Substitutions in a minibinder against a bacterial HAD-superfamily hydrolase

An aspartate on a helix near the target's C-terminus marked this site, meeting basic side chains from both helices of the starting binder. The target was a bacterial HAD-superfamily hydrolase (subfamily IA, variant 1), and the binder had 65 residues.

Target sequence: MSDRTEASLAHIRGELDTGSVAGIIFDMDGTLVDSGLDFAAMRREMGLPDGVPLLETLENLSAAEAARCRAILLRHEEAGAERASVLPGVFQFLERLRGLGVRRAVFTRNSRSVAEATLTRCGLRFDLVVTRDDGPVKPDPWAIRHICEVWGVAPAQVAVIGDYRFDIEAGIRAGARTVFFTRGRSGENLPGADLAEFHLENFQETDRLMQTLGL

Starting binder sequence: MMTIAERIAWLRKELKRMRAKAQSADAPPGGGLSPEERAKFRAYREELIALKYEAQDFGNDTYRF

That aspartate, D194, lay beside the target's L195, while the binder's tail reached a separate patch around the target's F39 and Y164. All structures and binding changes here were predicted by a model, not measured. Each variant was built on and compared with the reference, the best design up to that point.

Variant 1. R19F+I49A+F65I sent computed binding sharply down. In the reference, R19 on the binder's first helix had paired with target E188 and hydrogen-bonded to the target backbone at A193, D194 and A196, which phenylalanine's ring cannot do. Binder I49, on the second helix, had rested against target I172 and L195, and the terminal F65 against target F39 and L73. No reliable pose emerged, so the new contacts were unknown and no single substitution could be blamed.

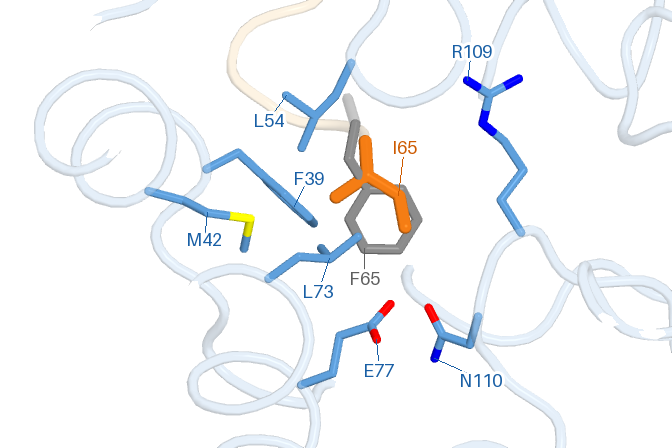
F65I near target F39, L73 and R109, with the old side chain gray, the new one orange and target residues blue. Here and below, any dashes link polar atoms that lie close in one sampled model; a bond that most other predictions lack is treated as absent in the text.

Variant 2. P29A, in the loop between the binder's helices, left computed binding essentially unchanged. Proline had only grazed target T18, Q211 and G214, and alanine grazed Q211. The loop apparently did not need the rigid ring.

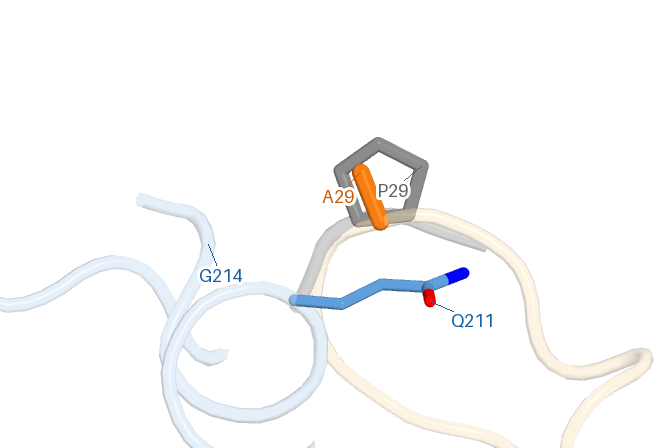
P29A with target Q211 and G214.

Variant 3. Computed binding held steady with F65Y. At the tip of the binder's tail, tyrosine kept phenylalanine's packing against target F39, L73, E77 and N110, reached L55, and added hydrogen bonds to E77 and N110. The extra bonds may only have repaid the cost of taking a hydroxyl out of water.

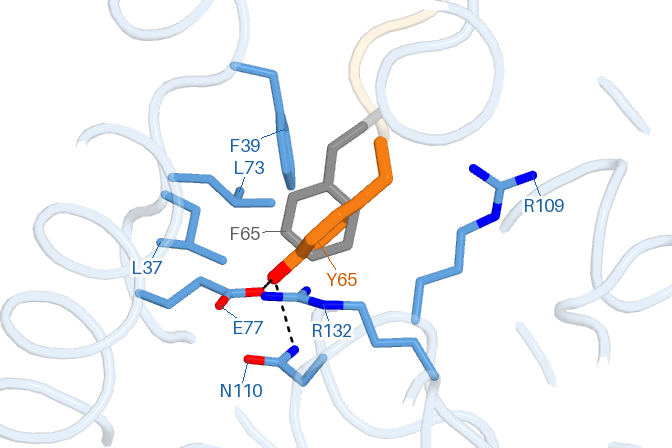
F65Y among target F39, L73, E77 and N110.

Variant 4. A22F+F41K+F58I made no appreciable difference to computed binding. On the binder's first helix, F22 extended alanine's contact with target F198 to E197 and T212. On the second, K41 lost phenylalanine's packing on target A196 but formed a salt bridge with E197. In the tail, I58 met target R165, where phenylalanine had lacked a lasting contact. Gains and losses may have cancelled.

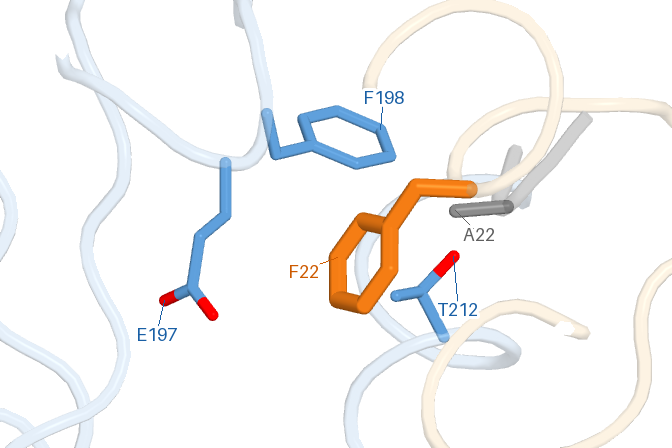
A22F beside target E197, F198 and T212.

Variant 5. With L15M+S24R+G30F, computed binding stayed about level. Binder positions 15, on the first helix, and 24, just beyond it, remained peripheral, near target D194 and R208 respectively. In the binder's loop, F30 lost glycine's backbone hydrogen bond to target Q211 and found no stable partner, suggesting that this bond was dispensable.

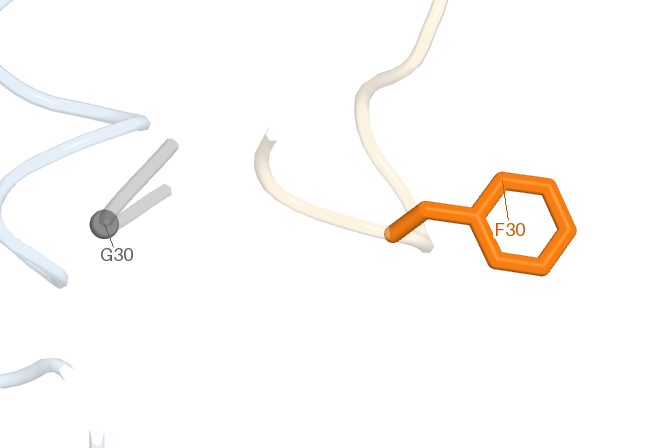
G30F, with the old binder overlaid on the new pose and no target residue near enough to draw.

Variant 6. L48E, on the second helix, barely moved computed binding. Glutamate still lay against target L195, as leucine had, but brought a negative charge close to target D194. Nearby basic binder residues may have softened the repulsion. Binder R45 also lost its salt bridge to target E197 while gaining a hydrogen bond to T178.

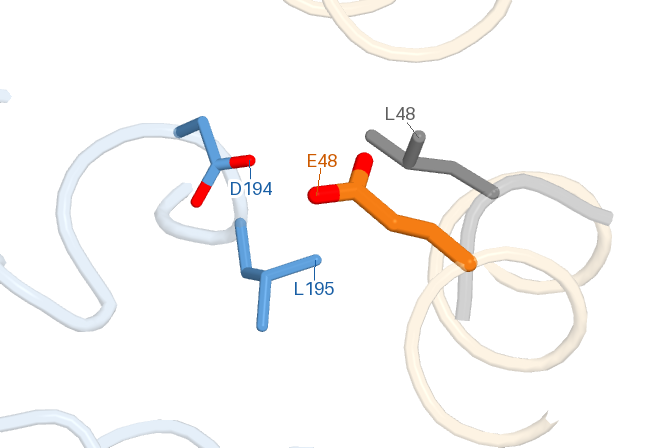
L48E next to target D194 and L195.

Variant 7. Computed binding fell steeply with G31I+R45K+D61E. In the binder's loop, I31 lost glycine's backbone hydrogen bond to target T212. On the second helix, K45 kept arginine's packing on target I172 and L195 but not its salt bridge to E197. In the tail, E61 preserved aspartate's pairing with target R165. Since that E197 bridge had vanished harmlessly in variant 6, a branched residue straining the glycine-rich loop was a plausible cause, though it was not isolated.

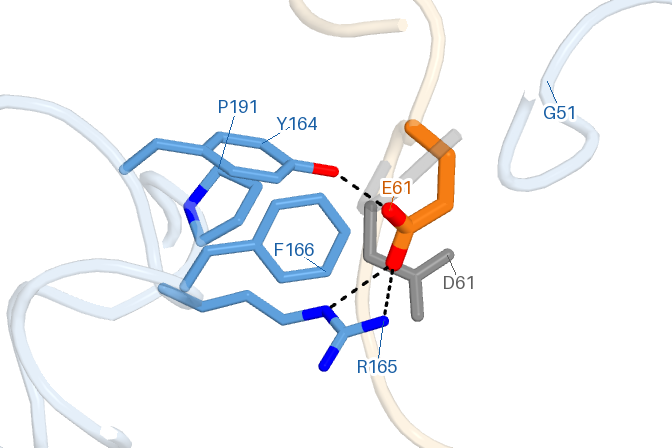
D61E with target G51, Y164 and R165.

Variant 8. F65L produced no real change in computed binding. Like phenylalanine, the binder's terminal leucine nestled against target F39 and L73, and it traded contacts with E77 and N110 for L54 and L55. This largely hydrophobic patch did not seem to require an aromatic ring.

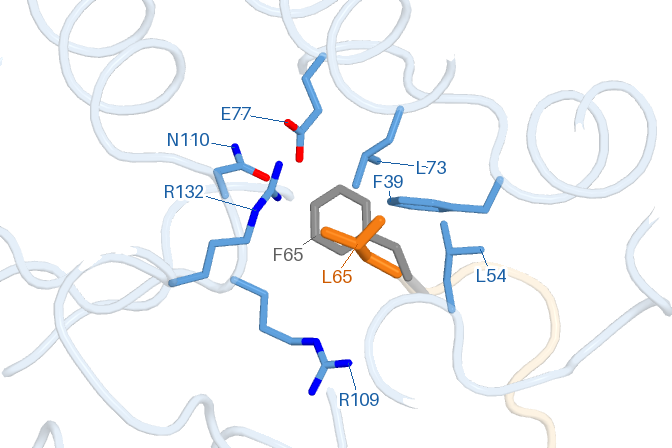
F65L among target F39, L54, L73 and R109.

Variant 9. R12Y+G30L+F41H drove computed binding far down. On the binder's first helix, Y12 merely lay against target D194, where arginine had formed a salt bridge. Binder L30 lost glycine's backbone bond to target Q211, and H41 kept phenylalanine's contact with target E197 but not A196. Binder K16 and R19 also lost their contacts with target E188. Positions 30 and 41 had accepted other replacements, making the lost charge at 12 the likeliest suspect, without proving it.

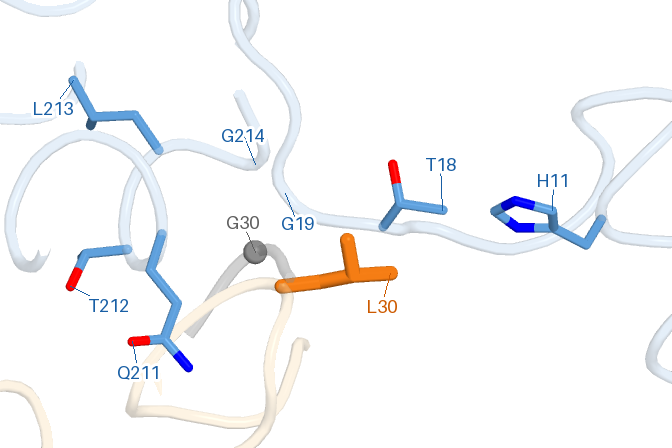
G30L near target T18, Q211 and T212.

Variant 10. L15F+T62S+F65Y kept computed binding about where it was. Binder F15, like leucine, only skimmed target D194. In the tail, S62 retained threonine's backbone bond to target R43 and added one to A40, while Y65 again hydrogen-bonded to target E77 and N110. As in variant 3, extra polar contacts in the tail brought no evident benefit.

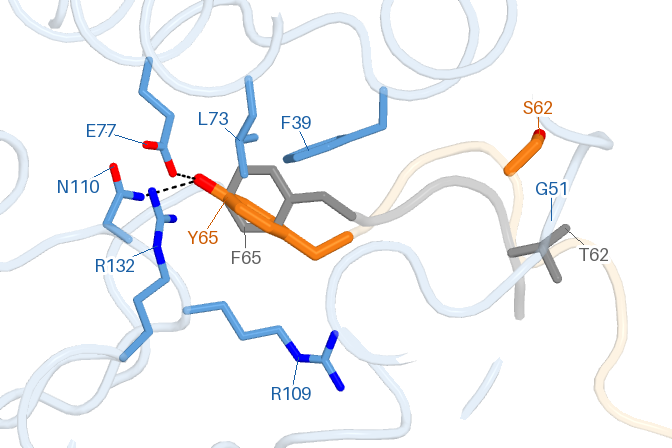
F65Y and T62S with target F39, G51, E77 and N110.

Variant 11. Computed binding was effectively the same after A25S. Both small side chains, in the binder's central loop, only brushed target R208, so the added hydroxyl probably faced water.

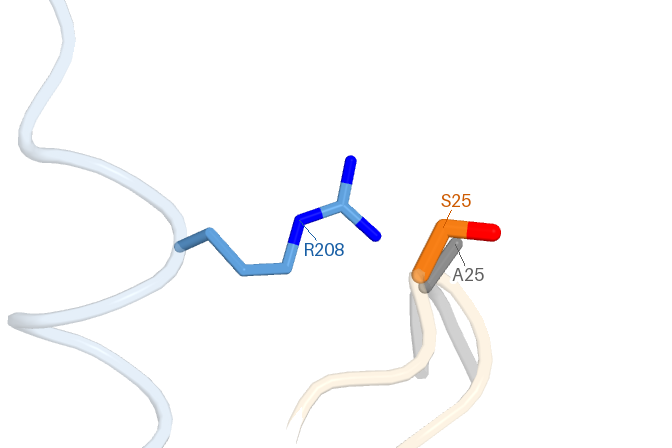
A25S near target R208.

Variant 12. R45Q raised computed binding and became the reference. On the binder's second helix, arginine had lain across target I172 and L195 and paired with E197. Glutamine gave up the salt bridge, stayed against I172, and hydrogen-bonded to target T178 and the backbone of L195. Binder I49 also gained contact with target E169. The shorter, neutral amide may have fitted this partly hydrophobic spot better than a long cation. The new bonds were not a full explanation, since arginine had made each in earlier variants without a gain.

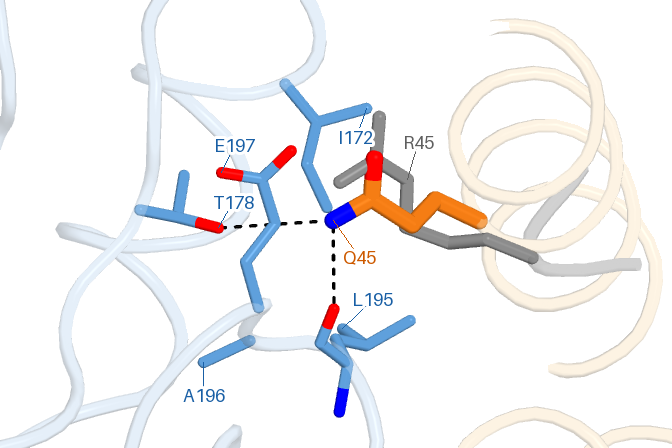
R45Q among target I172, T178, L195 and E197.

Variant 13. R64Q, in the tail, had little effect on computed binding. Arginine had formed a salt bridge with target D163 and packed against F39 and Y164, whereas glutamine scarcely reached them. The contacts did not explain why so much could be lost so cheaply.

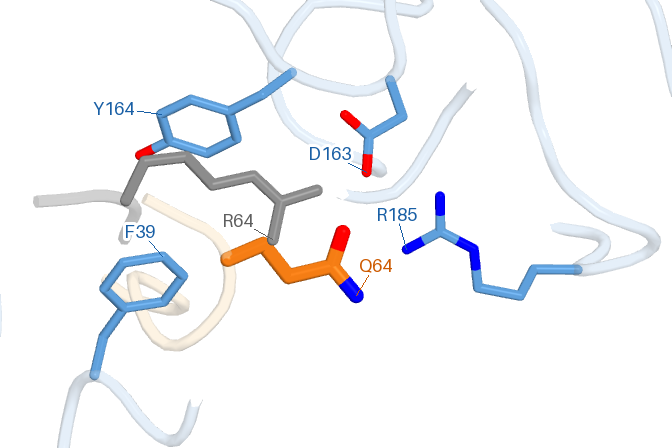
R64Q near target F39, D163 and Y164, with the old binder overlaid on the new pose.

Variant 14. Under L15F+Q23N+F65W, computed binding was flat. Binder F15 again stayed peripheral. At the end of the first helix, N23 kept glutamine's contact with target F198 and exchanged a hydrogen bond to the H199 backbone for bonds to the E197 backbone and T212. Binder W65 still rested on target F39 and L73, so that patch appeared to have room for a larger ring.

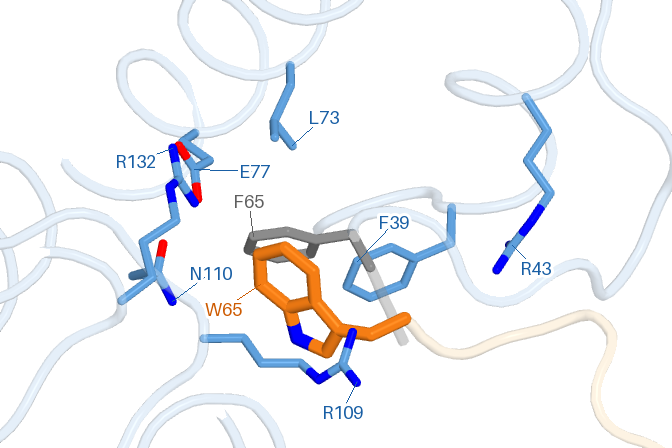
F65W among target F39, R43, L73 and R109.

Variant 15. S34T+Y63A+F65R left computed binding much as before. Binder loop position 34 had no persistent partner either way, and A63 lost tyrosine's contact with target G51. Binder R65 abandoned the patch at target F39 and L73 to pair with D163 and lie against Y164. The tail seemed able to settle in more than one way.

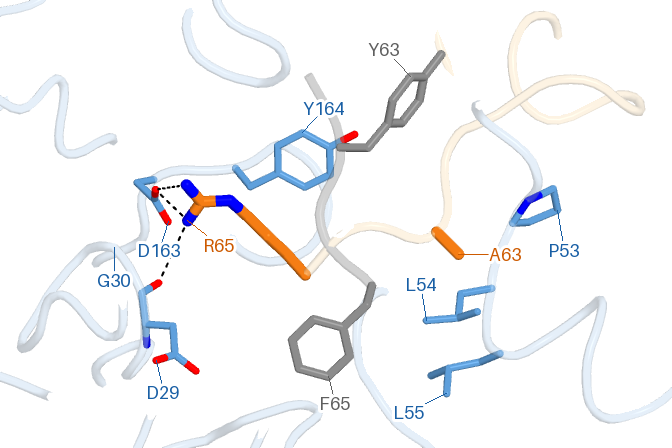
F65R and Y63A with target D29, L54, D163 and Y164, the old binder overlaid on the new pose.

Variant 16. Computed binding neither rose nor fell appreciably with Q23Y+P29V+T62I. Binder Y23 lost glutamine's hydrogen bond to the target H199 backbone but packed against F198 and R208, perhaps an even trade. In the loop, V29 made firmer contact than proline with target G214, and in the tail, I62 grazed target Y164 where threonine had been free.

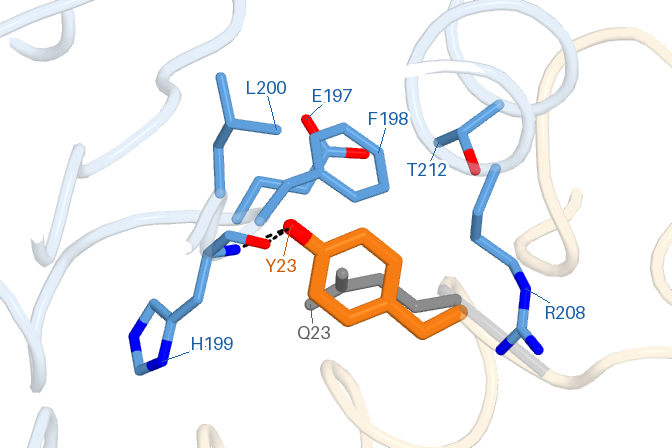
Q23Y beside target F198, H199 and R208.

Variant 17. Computed binding went up with R38Y+E46L+K52R, all on the second helix, and this variant became the reference. Binder Y38 gave up a salt bridge to target D17 and lightly touched A176, R177 and E197, perhaps relieving the like-charge approach to R177 seen in some earlier models. Binder L46 packed against target I172, a hydrophobic partner that glutamate had hardly engaged, and R52 kept lysine's salt bridge to target D194. Any of these substitutions could have contributed.

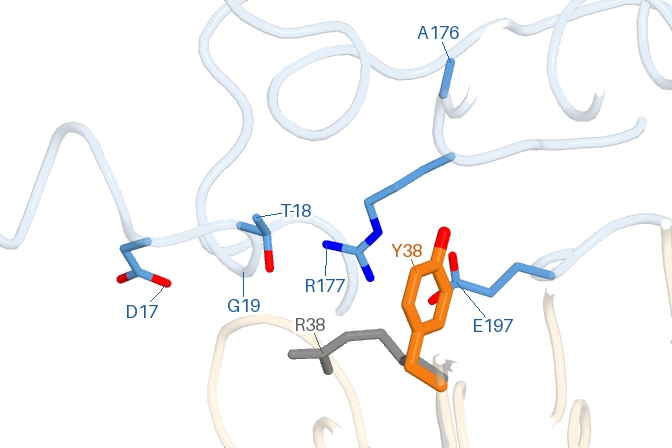
R38Y near target D17, A176, R177 and E197.

The best design overall was variant 17, carrying R38Y+R45Q+E46L+K52R relative to the start. Its computed binding was far higher than the starting binder's, and its interface was predicted with confidence.

Final binder sequence: MMTIAERIAWLRKELKRMRAKAQSADAPPGGGLSPEEYAKFRAYQLELIALRYEAQDFGNDTYRF

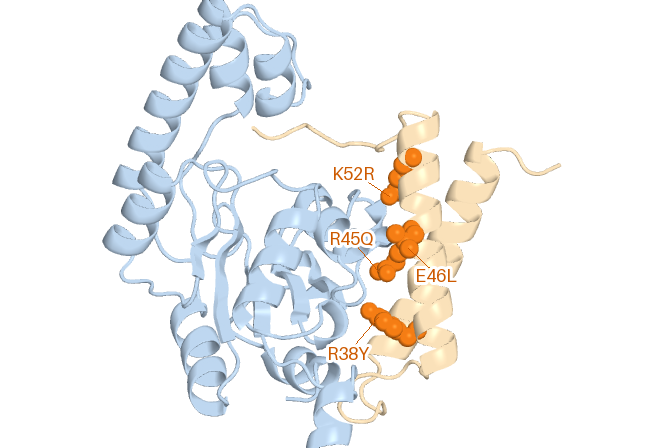
The final complex, with the target pale blue, the binder pale orange and side chains differing from the start as orange spheres.

The predictions favored positive charge around target E188 and D194, supplied by binder R12, R19 and R52, with R19 also hydrogen-bonding to the target backbone. Against target I172 and L195, they favored hydrophobic side chains such as binder L46 and I49, alongside a neutral amide at 45. Only R45Q raised computed binding as a lone substitution.

The binder's tail made extensive contacts but was permissive: position 65 accepted aromatic, aliphatic and basic residues, and added hydrogen bonds there brought no predicted gain. Peripheral binder positions 15, 25 and 29 offered similarly little. The changes to avoid were replacing R12 or R19 with aromatics, shrinking I49, and putting a bulky residue at G31, though each was tested only within a combination that lowered computed binding.